# Fitting an antibody to the strands of YafY

The target was YafY, a DNA-binding transcriptional regulator from Paenibacillaceae, possibly represented here by a single domain. Its site lay across several β-strands and their flanking segments, where exposed hydrophobic side chains adjoined polar and charged ones.

Target sequence: MFKELKRYAGRQVHIIYWDRKGAMTQRRIRIQTVDDMLLRAYCCERKAPRVFAVNRVLAVFPANEEAVSSRK

The binder was an antibody Fv, which began as: VH: QVQLQQSGAELAKPGASVNLSCKASGYTSTFYLAHWVKQRPGQGLEWIGYIYIDRGRISYNQQFKDKATLTADKSSSTAYMQLSRLTYEDSSVYYCARVEFNPRTGILAMHVWGTGTTVTVSS VL: DVLMTQIPLSLPVSLGDQASISCRSSQNLLASDGNTYLEWYLQKPGQSPKLLIYKVSNRASGVPDRFSGSGSGTDFTLKISRVEAEDLGVYYCFQSSHSQHTFGSGTKLEIK

The two are predicted to dock like this:
């Protein structure tokens, strides 16, 4: 997961995040920095910085398809 | 179109175990989260648990923790459920359901369902 | 455990009627990300369940506009503005905001 997230540094992504209560959540974020423990990002929906645990990120997907659609 | 192929009907005796499978086919995303759902004849739906194939994350309904064992094979896109120590109350249809995550919509719901596997426990 | 209570258990209607189904949870369904993971499923006779609504009010692909979901916190409603024959079956609410995911008991929509 760390390697996957690091590839998207500076880009917008969707993440699937397993929270501390064990619930599965989803977010659209812009990745700022990534180390082996922490993902520091900007939450696009909340317009605020957020910190995520890398070991709780289940999946990451590029978020560039919505930008293509909005050109029309 | 994603399709879920569930294994065939099972006939088993009390005390035995059965293994159910659920294989995804067709156009699929890279995200593979499989839920299992029980339905006794004429009754409602009961959530058993889920497995996230890629990371091996599993969540169980506590009522099924000692009944069901979830596993998966990422290379074949197949989820498995073993039901152990079968009783007559385990006679049910068992559905698998997949979360089909589309980045544009962000759906985390059970969007794709199998047709179910009937398990009959009989002496 | 999060208990999901559906009212009514059986809802007899005439075709073209408006139908309203209630789902109440024993705990708040607001998740840590600010979303509410409350879903509605329809199971027609002899079929697998099908997703109708996700995150309270969003229609799944191919679901007609006559279906609408609303609510927050612990109280949720599914409305059908004009019931059609294809809408008959059992409706289930479902929550995944908590790690112990729970179906409601079901509401059977049937002809009077």
């Amino acid at each position: 997961m760390f390697k996957e997230l690091k590839r998207y540094a500076g880009r917008q992504v969707h993440i699937i995040y397993w929270d501390r209560k064990g619930a599965m959540t989803q977010r659209r974020i812009r990745i700022q920095t990534v180390d082996d423990m922490l993902l520091r990002a900007y939450c696009c929906e909340r317009k605020a910085p957020r910190v995520f645990a890398v070991n709780r990120v289940l999946a990451v997907f590029p978020a560039n398809e919505e930008a293509v659609s909005s050109r029309k | 179109q994603v399709q879920l192929q569930q294994s065939g009907a099972e006939l088993a005796k009390p005390g035995a175990s059965v293994n159910l499978s659920c294989k995804a086919s067709g156009y699929t995303s890279t995200f593979y989260l499989a839920h299992w759902v029980k339905q006794r004849p004429g009754q409602g739906l009961e959530w058993i648990g889920y497995i996230y194939i890629d990371r091996g994350r599993i969540s169980y309904n506590q009522q099924f923790k000692d009944k069901a064992t979830l596993t998966a094979d990422k290379s074949s896109s197949t989820a498995y459920m073993q039901l152990s120590r079968l009783t007559y109350e385990d006679s049910s249809v068992y559905y698998c359901a997949r979360v089909e995550f589309n980045p544009r919509t962000g759906i985390l719901a059970m969007h794709v369902w199998g047709t179910g596997t009937t398990v009959t426990v009989s002496s | 455990d999060v208990l999901m209570t559906q009212i009514p258990l059986s809802l007899p209607v005439s075709l073209g009627d408006q139908a309203s189904i209630s789902c109440r949870s024993s705990q708040n369904l607001l998740a840590s990300d600010g979303n509410t993971y409350l879903e509605w499923y329809l199971q027609k006779p002899g079929q697998s369940p099908k997703l109708l609504i996700y995150k309270v009010s969003n229609r799944a692909s191919g679901v007609p506009d006559r279906f609408s979901g609303s609510g927050s916190g612990t109280d949720f409603t599914l409305k059908i503005s004009r019931v059609e024959a294809e809408d008959l079956g059992v409706y289930y609410c479902f929550q995944s905001s908590h790690s112990q995911h729970t179906f409601g008991s079901g509401t059977k929509l049937e002809i009077k």

Binder residues carry the prefix HC (heavy chain) or LC (light chain), and unprefixed residues belong to the target. Numbering is sequential along each chain. Every structure and binding effect described here was predicted by computation, and none was measured. Each mutant was built on and compared with the baseline, the best design up to that point.

## The polar rim

The first mutant combined HC Asp54 to Lys with LC Asp33 to Ser. HC Asp54 had no steady target contact, while LC Asp33 lay against Thr25 and Arg27.

The pair came out ahead in the prediction and became the baseline. HC Lys54 formed a salt bridge with Glu4, and LC Ser33 kept the aspartate's neighbors. The new charge pairing plausibly helped, although the smaller serine may have contributed too.

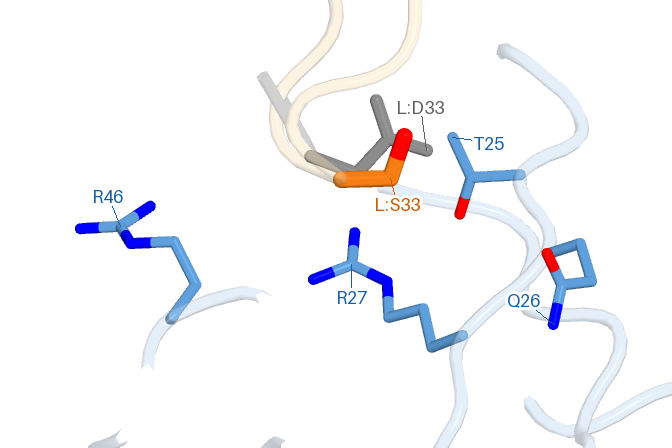
LC Asp33 to Ser, with the old side chain gray, the new one orange, and target Thr25, Gln26, Arg27 and Arg46 blue. Here and below, any dashes link polar atoms that lie close in one sampled model; only those that persist from model to model count as bonds in the text.

HC Arg57 to Lys was paired with HC Arg104 to Asp. HC Arg57 rested on Trp18 and Leu58 and hydrogen-bonded to the Asn55 backbone, whereas HC Arg104 had no regular partner.

Predicted binding was about the same, so the baseline stood. The lysine retained the packing without the hydrogen bond, and the aspartate only grazed Asn64. That bond therefore seemed to be worth little.

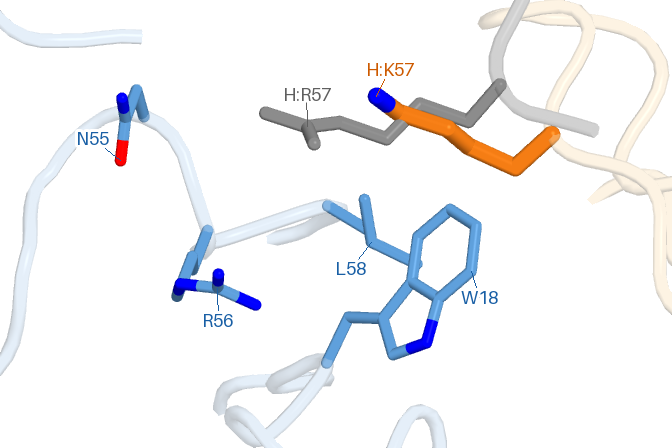
HC Arg57 to Lys beside Trp18, Asn55, Arg56 and Leu58.

## The strand around Thr25 and Gln26

Next came HC Leu108 to Phe and LC Asn35 to Phe. The leucine, in CDR-H3, contacted Ile16, Thr25 and Gln26, while the asparagine, in CDR-L1, scarcely reached Gln26.

This mutant was predicted to bind better, and both mutations were kept. HC Phe108 covered the same three residues, LC Phe35 lay against Gln26 and Glu45, and LC Lys55 gained a hydrogen bond to Gln26. Broad rings can pack along the carbon stems of polar side chains, so either or both probably improved the fit.

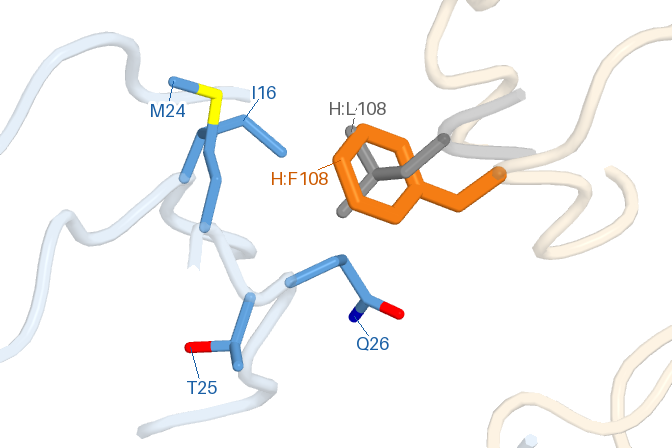
HC Leu108 to Phe among Ile16, Met24, Thr25 and Gln26.

LC Ser33 to Gln lengthened the side chain that sat against Thr25 and Arg27.

It underperformed by a wide margin in silico and was dropped. Glutamine touched the same residues, but neighboring LC Ser32 lost a hydrogen bond to Arg27. The extra bulk likely disturbed the close seating of CDR-L1.

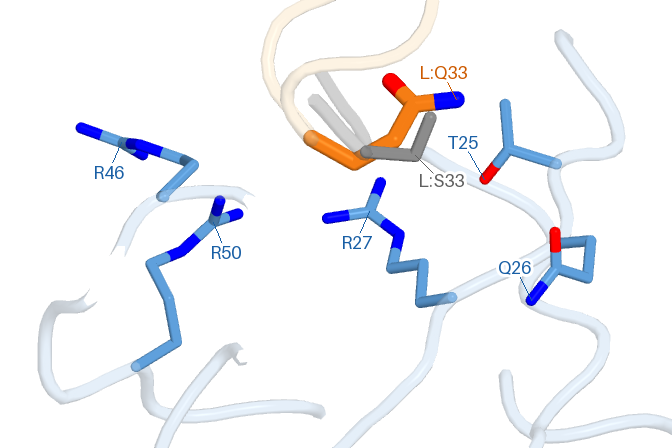
LC Ser33 to Gln near Thr25, Gln26, Arg27, Arg46 and Arg50.

LC Ser32 to Pro was combined with LC Ser33 to Asp. LC Ser32 hydrogen-bonded to Asp19 and Arg27 through its side chain, and to Arg27 and Arg46 through its backbone. LC Ser33 contacted Thr25 and Arg27.

The mutant was expected to be a far weaker binder and was discarded. Proline kept only the backbone bond to Arg46, while aspartate retained the packing. Proline has neither a hydroxyl nor a backbone NH, which could explain the loss, though the larger aspartate may have shared the blame.

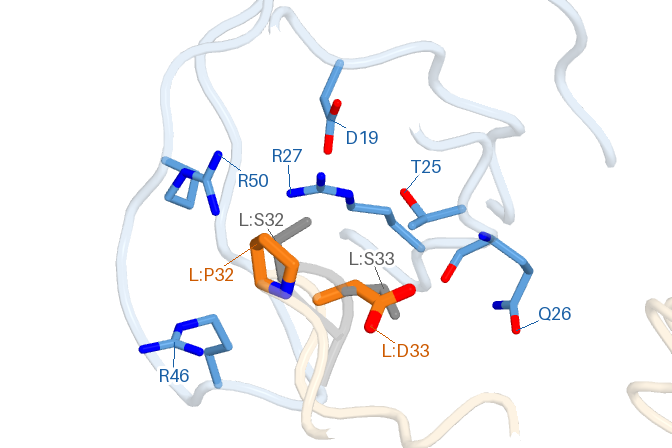
LC Ser32 to Pro and LC Ser33 to Asp, with Asp19, Thr25, Arg27 and Arg46.

HC Phe108 to Leu and LC Phe35 to Ile replaced two rings with branched side chains. The first ring had covered Ile16, Thr25 and Gln26, and the second Gln26 and Glu45.

The pair came out far behind in the prediction, so both rings stayed. Leucine held only Thr25, isoleucine just brushed Gln26, and LC Lys55 lost its bond to Gln26. Hydrophobicity alone apparently could not replace aromatic breadth at one or both positions.

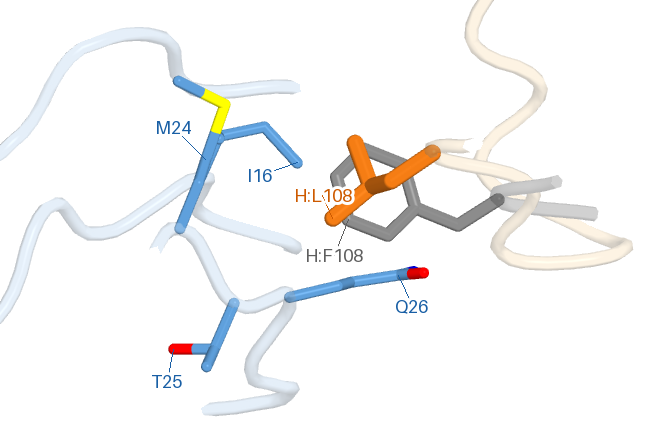
HC Phe108 to Leu, shown with Ile16, Met24, Thr25 and Gln26.

## The Trp18 patch and the surrounding loops

HC Arg57 to Ile altered a CDR-H2 residue whose only steady contact by then was Trp18.

This mutation was expected to enhance affinity and entered the baseline. Isoleucine touched Trp18, Met24 and Leu58 together. A compact nonpolar side chain presumably suited this hydrophobic patch better than flexible, charged arginine or lysine.

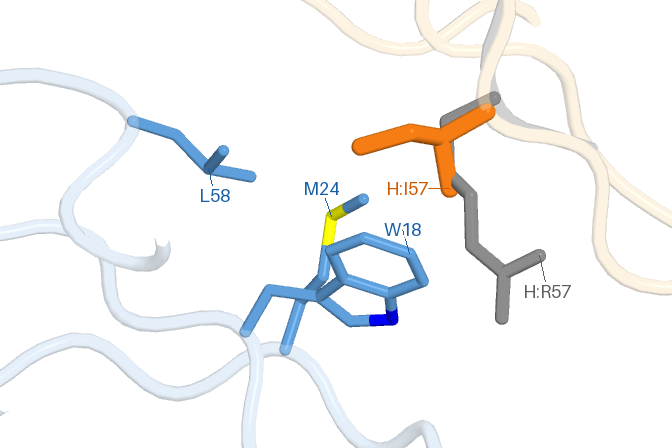
HC Arg57 to Ile with Trp18, Met24 and Leu58.

HC Ser29 to Phe and LC Ser97 to Glu changed two peripheral residues, which lightly touched Phe61 and Ala23, respectively.

The mutant was predicted to bind worse and was set aside. The phenylalanine found no steady partner, the glutamate still only grazed Ala23, and HC Phe31 lost contact with Met24. These small changes did not clearly explain the decline.

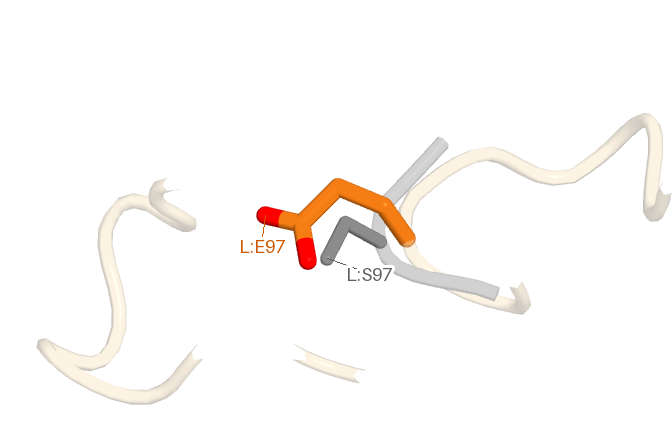
LC Ser97 to Glu, with no target residue close enough to be drawn.

HC Ile57 to Phe came with LC Ser33 to Arg. The isoleucine had bridged Trp18, Met24 and Leu58, and the serine had rested on Thr25 and Arg27.

Predicted affinity fell sharply, and neither mutation was kept. The antibody shifted on the target, HC Phe57 missed Met24, and LC Ser32 lost a bond to Arg27. LC Arg33 sat near the positive charges of Arg27 and Arg46, making repulsion and crowding likely causes, but the phenylalanine's share could not be separated.

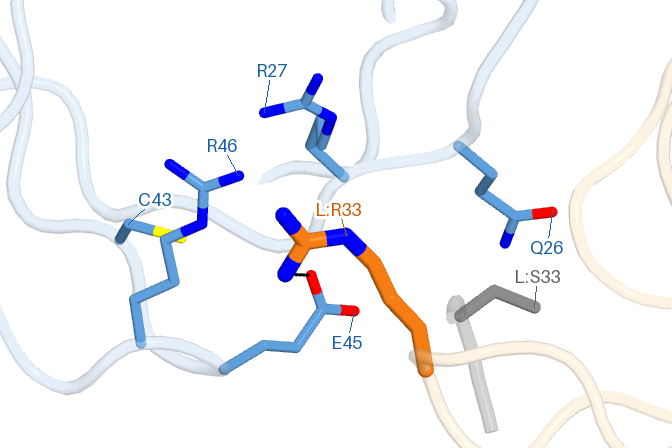
LC Ser33 to Arg near Gln26, Arg27, Cys43, Glu45 and Arg46, with the old binder laid onto the new pose.

LC Ser33 to Asn placed a short amide at the same contact with Thr25 and Arg27.

It underperformed in silico, and serine remained. Asparagine kept both contacts and added a hydrogen bond to the Gln26 backbone, but LC Phe35 lost its packing against Gln26. Even modest extra bulk here seemed to cost a neighbor its contact.

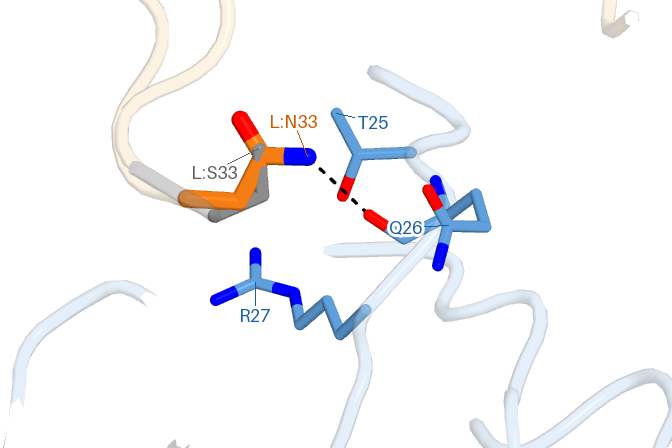
LC Ser33 to Asn alongside Thr25, Gln26 and Arg27.

## Behind the contact surface

HC Ile53 to Pro, in CDR-H2, was joined by LC His101 to Asn, in CDR-L3. Neither original residue touched the target consistently.

The mutant outperformed the baseline in silico and replaced it. The new residues also lacked steady contacts. However, Met24 now met HC Phe108 instead of HC Phe31 and HC Tyr52, and the bond from LC Ser32 to Asp19, seen in an earlier baseline, reappeared. An indirect effect on loop shape was plausible, but the contacts did not establish a cause.

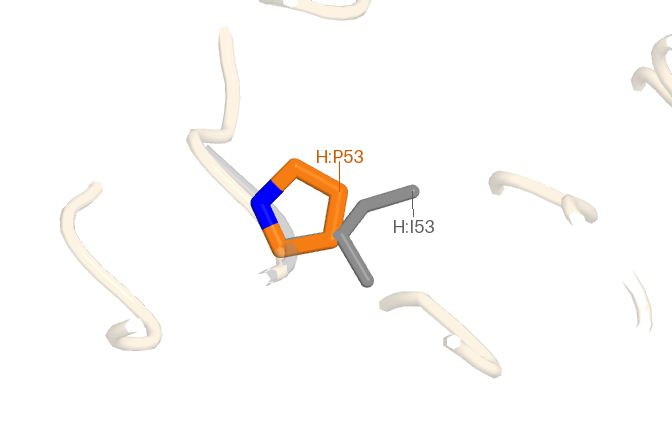
HC Ile53 to Pro, with no target residue near enough to show.

## The aromatic contacts and their polar neighbors

LC Tyr37 to Phe removed the hydroxyl from a residue that lay on Thr25 and hydrogen-bonded to the Gln26 backbone.

It came out about level in the prediction, and tyrosine was retained. The ring contacted Thr25 and Gln26, while LC Ser33 picked up a bond to the Gln26 backbone, perhaps compensating for the one removed.

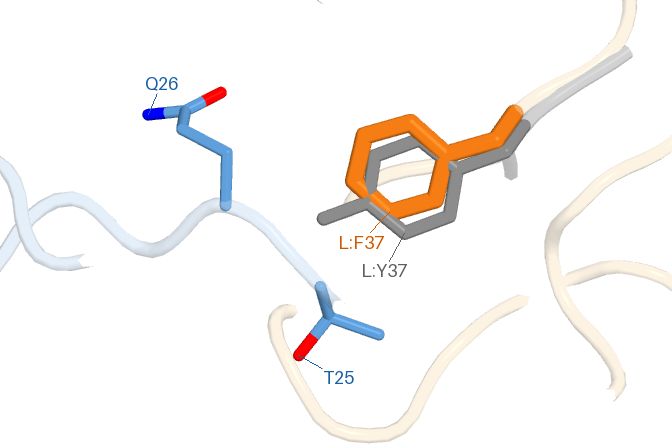
LC Tyr37 to Phe next to Thr25 and Gln26.

HC Phe31 to Tyr was paired with LC Ser32 to Arg. The phenylalanine, in CDR-H1, sat on Ile16, Leu58 and Ala59, and the serine bonded to Asp19, Arg27 and Arg46.

Together they were expected to reduce affinity, leaving the baseline unchanged. Tyrosine contacted Ala59 and Phe61, and arginine kept only the backbone bond to Arg46. Either the altered ring packing or the thinned hydrogen-bond network could have been responsible.

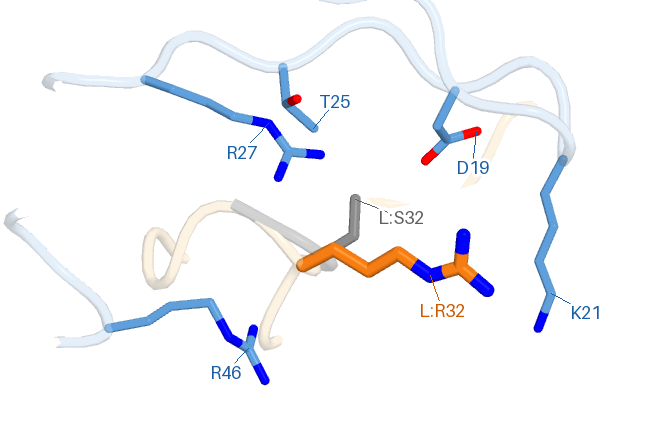
LC Ser32 to Arg among Asp19, Lys21, Thr25, Arg27 and Arg46.

HC Phe31 to Leu was combined with HC Phe108 to Leu. The former ring touched Ile16, Leu58 and Ala59, and the latter Ile16, Met24, Thr25 and Gln26.

This mutant was expected to be a weaker binder and was not adopted. HC Leu31 reached only Phe61, and HC Leu108 only Thr25. Reduced coverage of the strands, including both contacts with Ile16, was the likely reason.

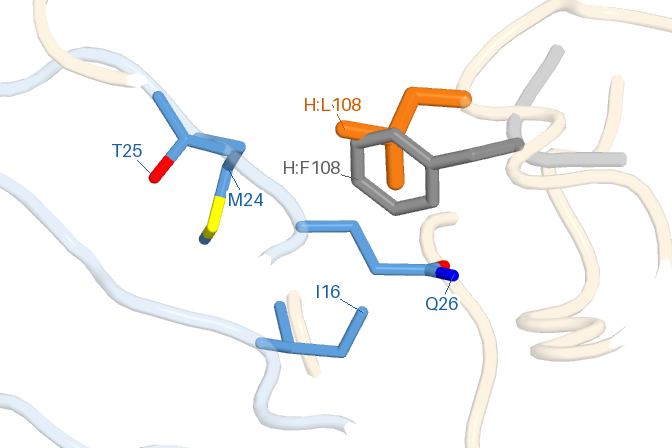
HC Phe108 to Leu facing Ile16, Met24, Thr25 and Gln26.

HC Tyr50 to Ile and HC Pro103 to Val changed residues that rested on Met24 and Phe61, respectively.

The pair came out behind in the prediction and was dropped. Valine kept Phe61 and added His14, but isoleucine made no steady contact, and HC Phe31 and HC Ile57 both lost Leu58. The lost packing probably outweighed the gain.

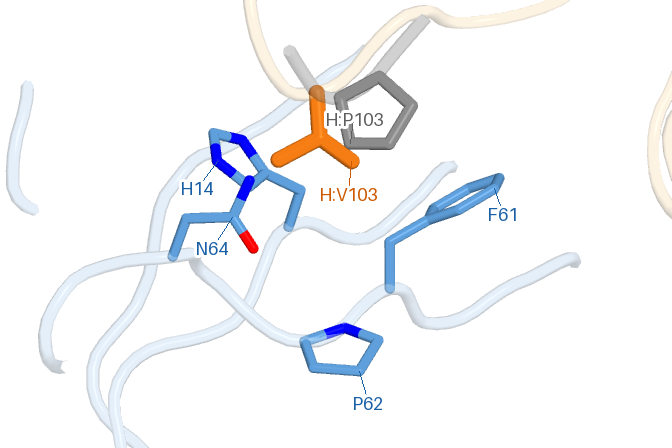
HC Pro103 to Val with His14, Phe61, Pro62 and Asn64.

## The whole interface

The best design carried HC Ile53 to Pro, HC Asp54 to Lys, HC Arg57 to Ile and HC Leu108 to Phe, together with LC Asp33 to Ser, LC Asn35 to Phe and LC His101 to Asn. It was predicted to bind far better than the starting antibody, and its interface was modelled with confidence.

Final sequence: VH: QVQLQQSGAELAKPGASVNLSCKASGYTSTFYLAHWVKQRPGQGLEWIGYIYPKRGIISYNQQFKDKATLTADKSSSTAYMQLSRLTYEDSSVYYCARVEFNPRTGIFAMHVWGTGTTVTVSS VL: DVLMTQIPLSLPVSLGDQASISCRSSQNLLASSGFTYLEWYLQKPGQSPKLLIYKVSNRASGVPDRFSGSGSGTDFTLKISRVEAEDLGVYYCFQSSHSQNTFGSGTKLEIK

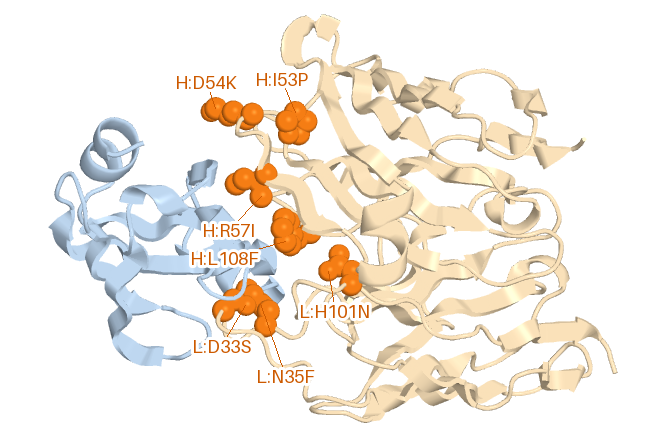
The final complex, with the target pale blue, the binder pale orange, and side chains that differ from the start as orange spheres.

The predictions favored broad aromatic coverage of the strands: phenylalanine at HC 31 and HC 108 around Ile16, tyrosine at HC 50 on Met24, and phenylalanine at LC 35 over Gln26 and Glu45. These preferences all came from paired mutations. HC Tyr52 and HC Phe101 also made steady contacts but were never varied. Single mutations supported a branched hydrophobic residue, isoleucine, at HC 57, and showed that LC 37 accepted tyrosine or phenylalanine.

Beside Arg27, the predictions favored small serines, with LC 32 supplying hydrogen bonds and LC 33 leaving its neighbors room. The changes to avoid, on this computed evidence, were larger or positive side chains at those two positions, proline at LC 32, and swapping the contacting rings for leucine or isoleucine.